Tuning a minibinder against a Porphyromonas DUF721 protein

The starting design is a 77-residue minibinder that lays two helices against a DUF721 domain-containing protein from Porphyromonas. Every structure here is predicted, and every binding outcome is computed from those models rather than measured.

Target: MVLLLILRTMRHYKTEKIGSLLQKKRYELDVLKLVKQYKELSTAWANIPDPTLQKIKVNHQITQDNTLQIVCPSSVALTYVRQRRDIIESSLRGFMSAHLIKSLEIIIK

Starting binder: SSEEKREEAERIMKRLERIMETLIEKIDEIREEEEKLKKKGGKEKKEEVEFLERMIRTIMQSLAKVMIKLDDLAKNQ

This is the structural model for those sequences.
């Protein structure tokens, strides 16, 4: 899956220069791990059984301290998402455990 | 129009590619500074190296998100 993502990007837009740089540097494995992590997060988020929550355009950020931050686009969205913290934590528990994420923050920036 | 949407997507993809190049260049610059500091050693230099490593990881997270966005745009073509 992750390798296909990179190959598709390189082929379609002729980004061979970027792909070559990543492959020549040790960074390619680290970046591929992060791509996998964020795609798994996106899948886990999509499985949360709350249709209104799925319509809110949140941004996900994993900090270096292994905190998952759910960044809301507005104060109304923040209130709504915080009210559903328990179902979010329950739905994301498998992902958070697999990626050693210890805490969840729901914020606005 | 359909052609206008395709042209806009192409512009966005080219911008994302330039961002990726810039992020990779930043990682290389930080790695060079990290190598210089590692040669000196000491506790104060260790803390500076750890800060630089955190910067590199933050930049790698940005790269990963850009790559995912590029893939999403490519799939919608």
């Amino acid at each position: 899956m992750v390798l296909l993502l990179i190959l598709r990007t390189m082929r379609h837009y002729k980004t061979e220069k970027i792909g070559s740089l990543l492959q020549k540097k040790r960074y390619e494995l680290d970046v591929l791990k992060l791509v996998k992590q964020y795609k798994e997060l996106s899948t886990a988020w999509a499985n949360i059984p709350d249709p209104t929550l799925q319509k809110i355009k949140v941004n996900h950020q994993i900090t270096q301290d292994n905190t998952l931050q759910i960044v809301c686009p507005s104060s109304v969205a923040l209130t709504y998402v915080r009210q559903r913290r328990d179902i979010i934590e329950s739905s994301l528990r498998g992902f958070m455990s697999a990626h050693l994420i210890k805490s969840l923050e729901i914020i606005i920036k | 129009s359909s052609e206008e949407k395709r042209e806009e997507a192409e512009r966005i993809m080219k911008r994302l590619e330039r961002i990726m190049e810039t992020l990779i260049e930043k990682i290389d610059e930080i790695r060079e500074e990290e190598e210089k500091l590692k040669k000196k050693g000491g506790k104060e230099k260790k803390e500076e190296v750890e800060f630089l490593e955190r910067m590199i990881r933050t930049i790698m997270q940005s790269l990963a998100k850009v790559m995912i966005k590029l893939d999403d745009l490519a799939k919608n073509q």

On the binder's first helix, Met20 and Ile24 cover target Ile18, Leu21 and Leu22. Its second helix lines target Val31, Leu34, Val35 and Tyr38 and hydrogen-bonds to a nearby strand. Each variant edits the best binder so far, called the parent.

Problem: Binder Gln61 touches target Leu34 and hydrogen-bonds to target Tyr38, Gln61 and the Ile62 backbone. What does Q61P do?

Solution: It ranks better and becomes the parent. Proline gives up those bonds but rests against target Leu34 and Tyr38. Nonpolar contact may outweigh its usual cost in a helix.

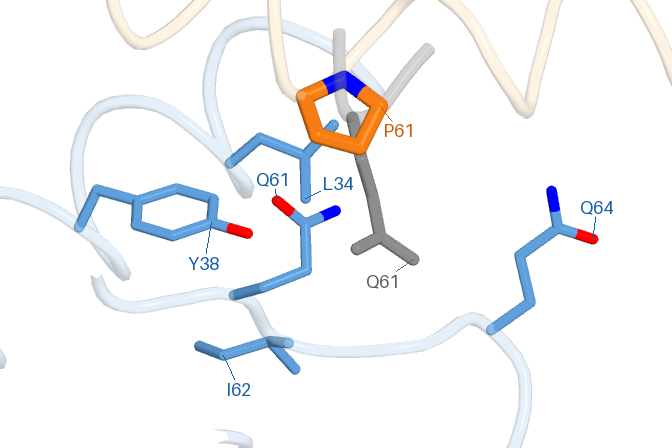
Q61P, with the old side chain gray, the new one orange, and target residues including Leu34 and Tyr38 blue. Dashes in these pictures mark polar contacts in a single prediction; a bond that most other predictions lack is treated as absent in the text.

Problem: On the second helix, Glu53 grazes target Tyr27 and Arg57 forms a salt bridge with target Asp30. How do E53D and R57M fare?

Solution: The variant scores far below the parent, with no reliable placement on the target. Losing the salt bridge may contribute.

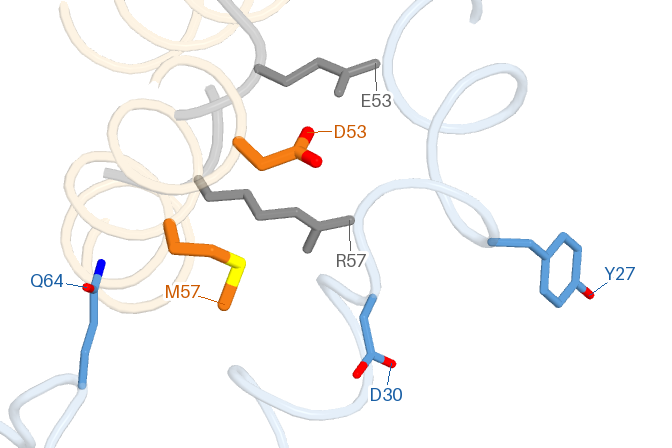
R57M and E53D near target Tyr27, Asp30 and Gln64.

Problem: Binder Glu17 meets target Lys17 and Ile18; binder Ile24 meets target Leu21, Lys25 and Tyr27. Binder Ala64 sits against target Leu34 and Val35, while binder Asp71 skims target Thr9 and Lys39. What about E17A, I24V, A64V and D71Y?

Solution: Binding is predicted to weaken greatly, and no convincing complex forms. Valine might crowd the space at binder position 64, though that edit is not isolated.

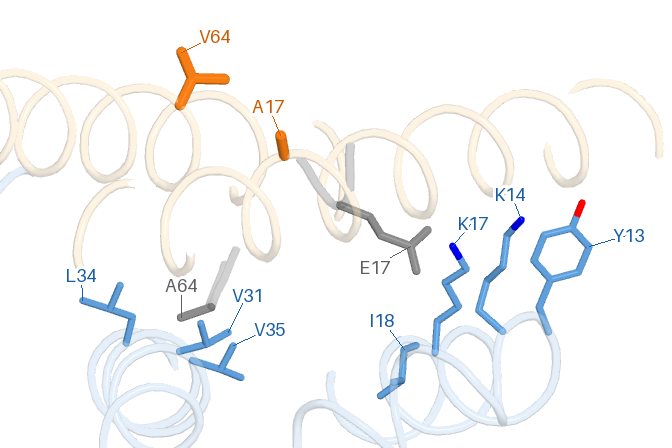
E17A and A64V with target Lys17, Ile18, Leu34 and Val35.

Problem: Binder Lys65 lies on target Tyr38 and hydrogen-bonds to target His60 and Gln61; binder Leu70 has no lasting partner. Do K65D and L70I help alongside the first-helix edits E17D and I24V?

Solution: They are expected to hurt badly, leaving the pose uncertain. Aspartate may be too short to reach the strand, and cannot donate lysine's hydrogen bonds.

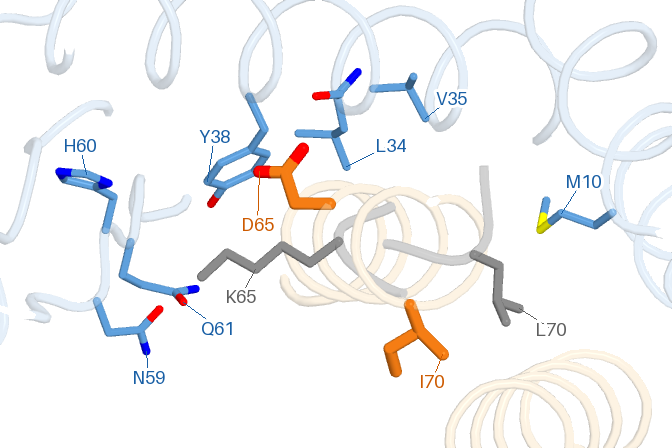
K65D and L70I overlaid on the parent's pose, with target Tyr38, His60 and Gln61.

Problem: Binder Met60 nestles among target Tyr27, Asp30 and Val31. Does M60K suit this spot?

Solution: It ranks worse. Lysine keeps those neighbours and adds a salt bridge to target Asp30, but the binder shifts and loses some first-helix contacts. Partly burying a charge may cost more than the bridge returns.

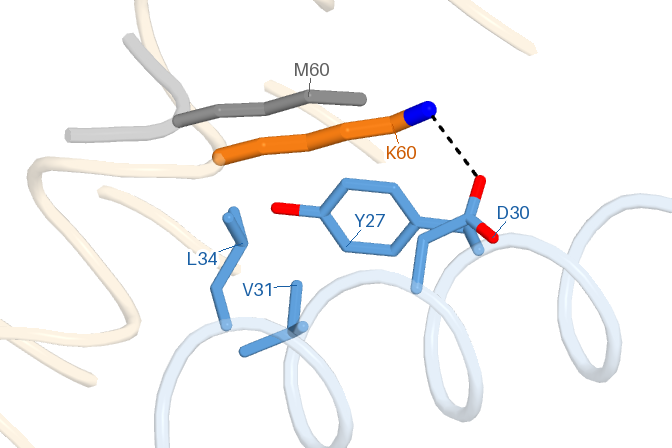
M60K by target Tyr27, Asp30 and Val31, with the parent overlaid on the new pose.

Problem: Binder Glu10 touches target Tyr13, binder Pro61 touches target Leu34 and Tyr38, and binder Leu70 lacks a partner. What follows from E10Y, P61S and L70H?

Solution: The variant is predicted to bind more tightly, and all three edits stay. Only the serine makes steady contact, hydrogen-bonding to target Tyr38 and Gln61, while a shift brings binder Arg57 to the strand backbone. These polar contacts may explain the gain.

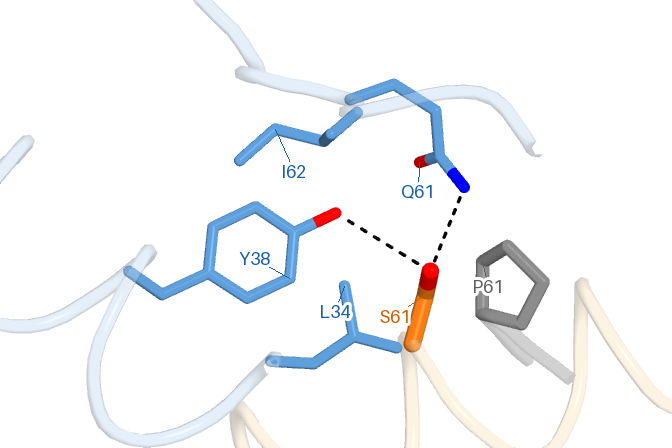
P61S with target Leu34, Tyr38 and Gln61.

Problem: Binder Asp28 hydrogen-bonds to target Ser20, binder Arg57 to the strand, and binder Ser61 to target Tyr38 and Gln61. Binder Asp71 pairs with target Lys39. How do D28N, R57S, S61F and D71T compare?

Solution: They rank far worse, with no dependable pose. Disrupting several polar links at once is a plausible cause.

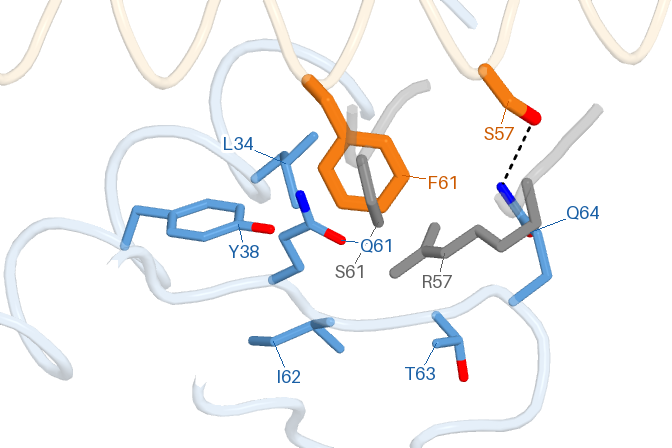
S61F and R57S with target Tyr38, Gln61, Ile62 and Thr63.

Problem: Binder Ile24 now leans on target Tyr27, and binder Asp71 still pairs with target Lys39. What do I24F and D71E bring?

Solution: This pair scores above the parent and is kept. In a shifted pose, phenylalanine covers target Arg26 and Tyr27 while glutamate preserves the salt bridge. Broader packing or longer reach could be responsible.

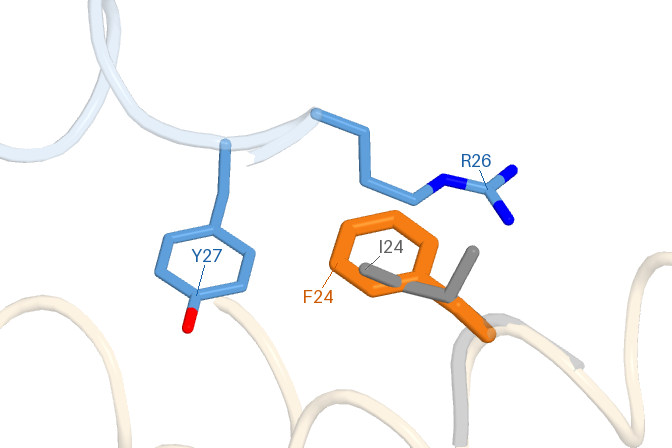
I24F by target Arg26 and Tyr27, with the parent overlaid on the new pose.

Problem: Binder Arg6 and Tyr10 lack steady contacts, binder Met67 brushes target Val31, and binder Glu71 holds target Lys39. What happens with R6N, Y10N, M67L and E71S?

Solution: Much weaker binding is predicted. Leucine makes only glancing contact, the salt bridge disappears, and binder Arg57 loses its bond to target Ile62. The lost polar links probably matter.

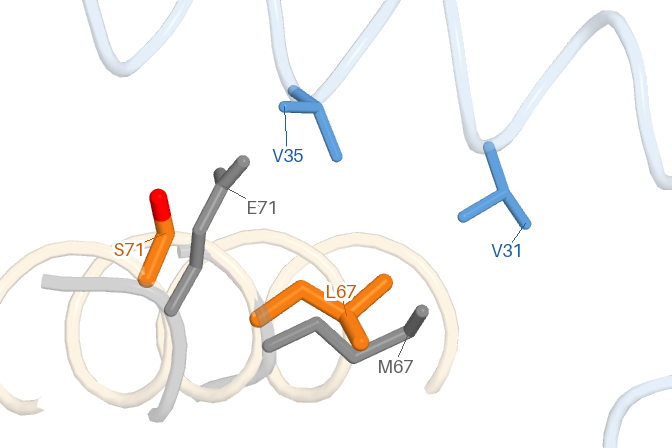
M67L and E71S with target Val31 and Val35, the parent overlaid on the new pose.

Problem: Binder Arg18 and Lys26 in the first helix, and Gln77 at its chain's end, have no regular target partners. Do R18V, K26Q and Q77L matter?

Solution: They are expected to hurt. The pose moves, yet none of the new residues engages the target, so the contacts offer no clear explanation.

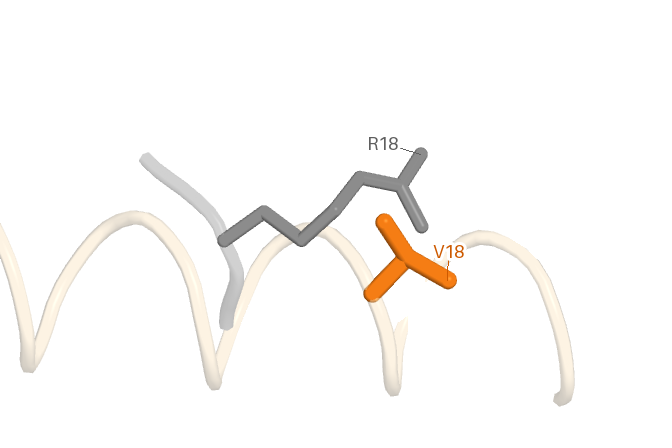
R18V, the parent overlaid on the new pose, with no target residue close enough to draw.

Problem: E71M replaces the binder glutamate paired with target Lys39. How does it rank?

Solution: It ranks worse. Methionine finds target Ile6 and Thr9 as the binder shifts, but that packing apparently cannot replace the salt bridge.

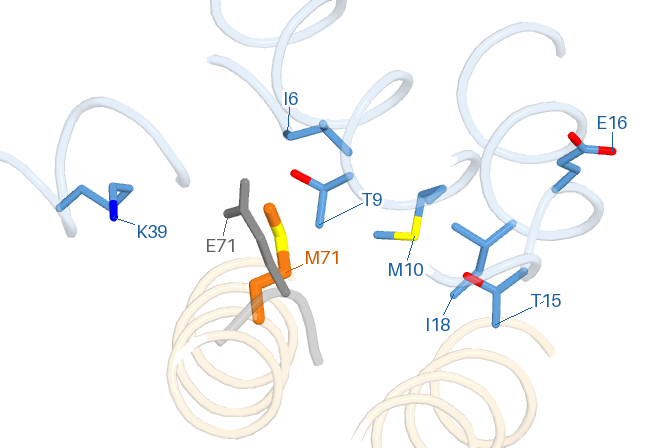
E71M with target Ile6, Thr9 and Lys39.

Problem: Arg54, on the binder's second helix, has no stable target contact. What does R54F change?

Solution: The variant scores below the parent. Phenylalanine finds no partner either, and binder Arg57 loses its bond to target Ile62, suggesting an indirect effect.

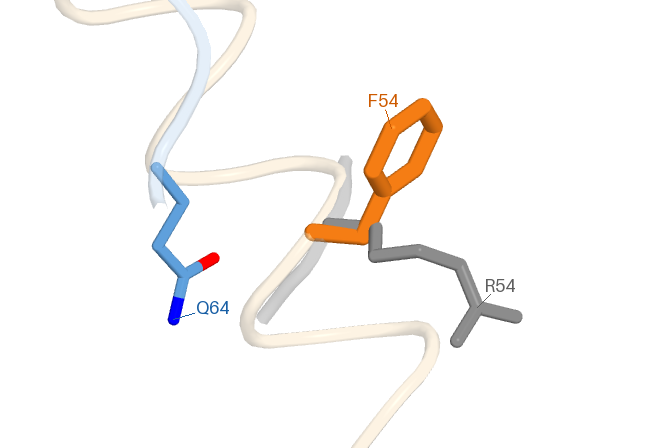
R54F near target Gln64, with the parent overlaid on the new pose.

Problem: Binder Glu17 grazes target Tyr27, while binder Phe24 covers target Arg26 and Tyr27. Where do E17I and F24I lead?

Solution: They are predicted to weaken binding sharply. Binder Ile17 skims target Met10, and binder Ile24 keeps only target Tyr27. The shifted binder also loses Arg57's bonds to the strand, perhaps the greater cost.

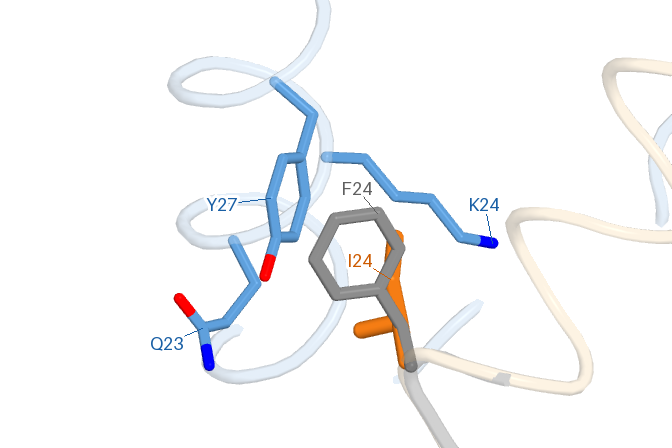
F24I near target Gln23, Lys24 and Tyr27, with the parent overlaid on the new pose.

Problem: Binder Lys65 touches target Tyr38 and hydrogen-bonds to target Asn59 and His60. What if K65E joins F24W, beside target Tyr27, and E71D, opposite target Lys39?

Solution: The result ranks far worse. Tryptophan reaches target Tyr27, Glu28 and Val31, and aspartate keeps the salt bridge. Binder Glu65 loses the strand bonds, making it a likely contributor.

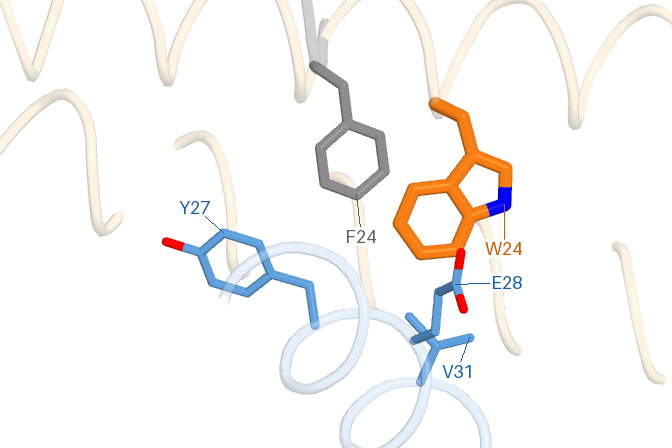
F24W by target Tyr27, Glu28 and Val31, with the parent overlaid on the new pose.

Problem: Binder Glu21 and Glu53 lightly touch target Tyr27 and Gln64, respectively. Binder Phe24 covers target Arg26 and Tyr27, and binder Arg57 bonds to target Ile62 and Thr63. How do E21K, F24I, E53R and R57H fare?

Solution: They are predicted to strengthen binding and are kept. Histidine hydrogen-bonds to the backbone of target Ile62 and Gln64, while the new arginine stays peripheral. Lysine meets target Leu21, isoleucine meets target Leu21 and Leu22, and the first helix gains target Tyr13 and Thr15. The benefit may come from this overall reseating.

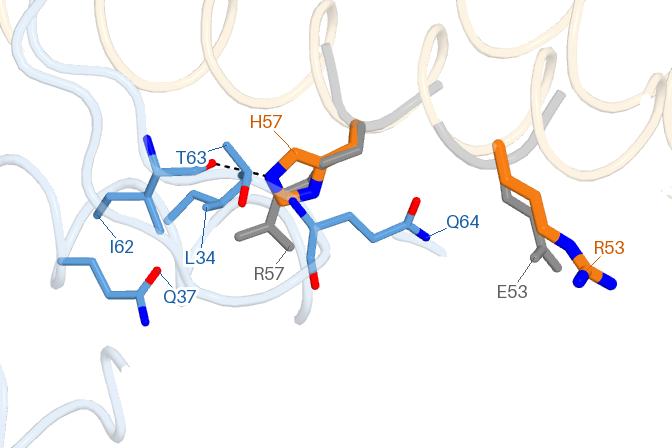
R57H and E53R with target Leu34, Ile62, Thr63 and Gln64.

Problem: Binder His57 bonds to target Ile62 and Gln64, and binder Ala64 faces target Leu34 and Val35. What do H57R and A64H do?

Solution: They score far below the parent, without a trustworthy pose. Earlier parents accommodated arginine at 57, so crowding at 64 seems the likelier cause.

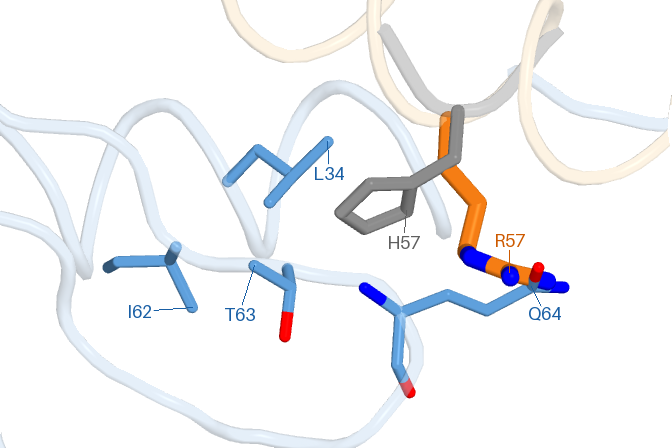
H57R overlaid on the parent's pose, with target Leu34, Ile62, Thr63 and Gln64.

The best design carries E10Y, E21K, E53R, R57H, Q61S, L70H and D71E. It ranks far better than the start and has a confidently predicted interface.

Final binder: SSEEKREEAYRIMKRLERIMKTLIEKIDEIREEEEKLKKKGGKEKKEEVEFLRRMIHTIMSSLAKVMIKHEDLAKNQ

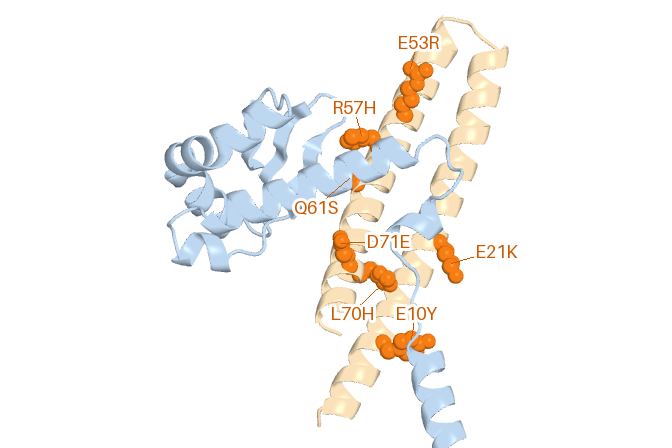
The final complex, target pale blue and binder pale orange, with side chains changed from the start as orange spheres.

The predictions favor a nonpolar second-helix face, with binder Met60, Leu63, Ala64, Met67 and Ile68 covering the patch around target Val31 and Val35. On the first helix, they favor a hydrophobic residue at 24, where isoleucine or phenylalanine can serve depending on the pose. Polar contacts complete the fit: histidine or arginine at 57 and lysine at 65 for the target strand, serine at 61 for target Tyr38 and Gln61, and an acid at 71 for target Lys39.

They disfavor lysine at binder position 60, methionine at 71 and phenylalanine at 54. Larger residues at 64 and acids at 65 also look best avoided, although those appear only alongside other edits.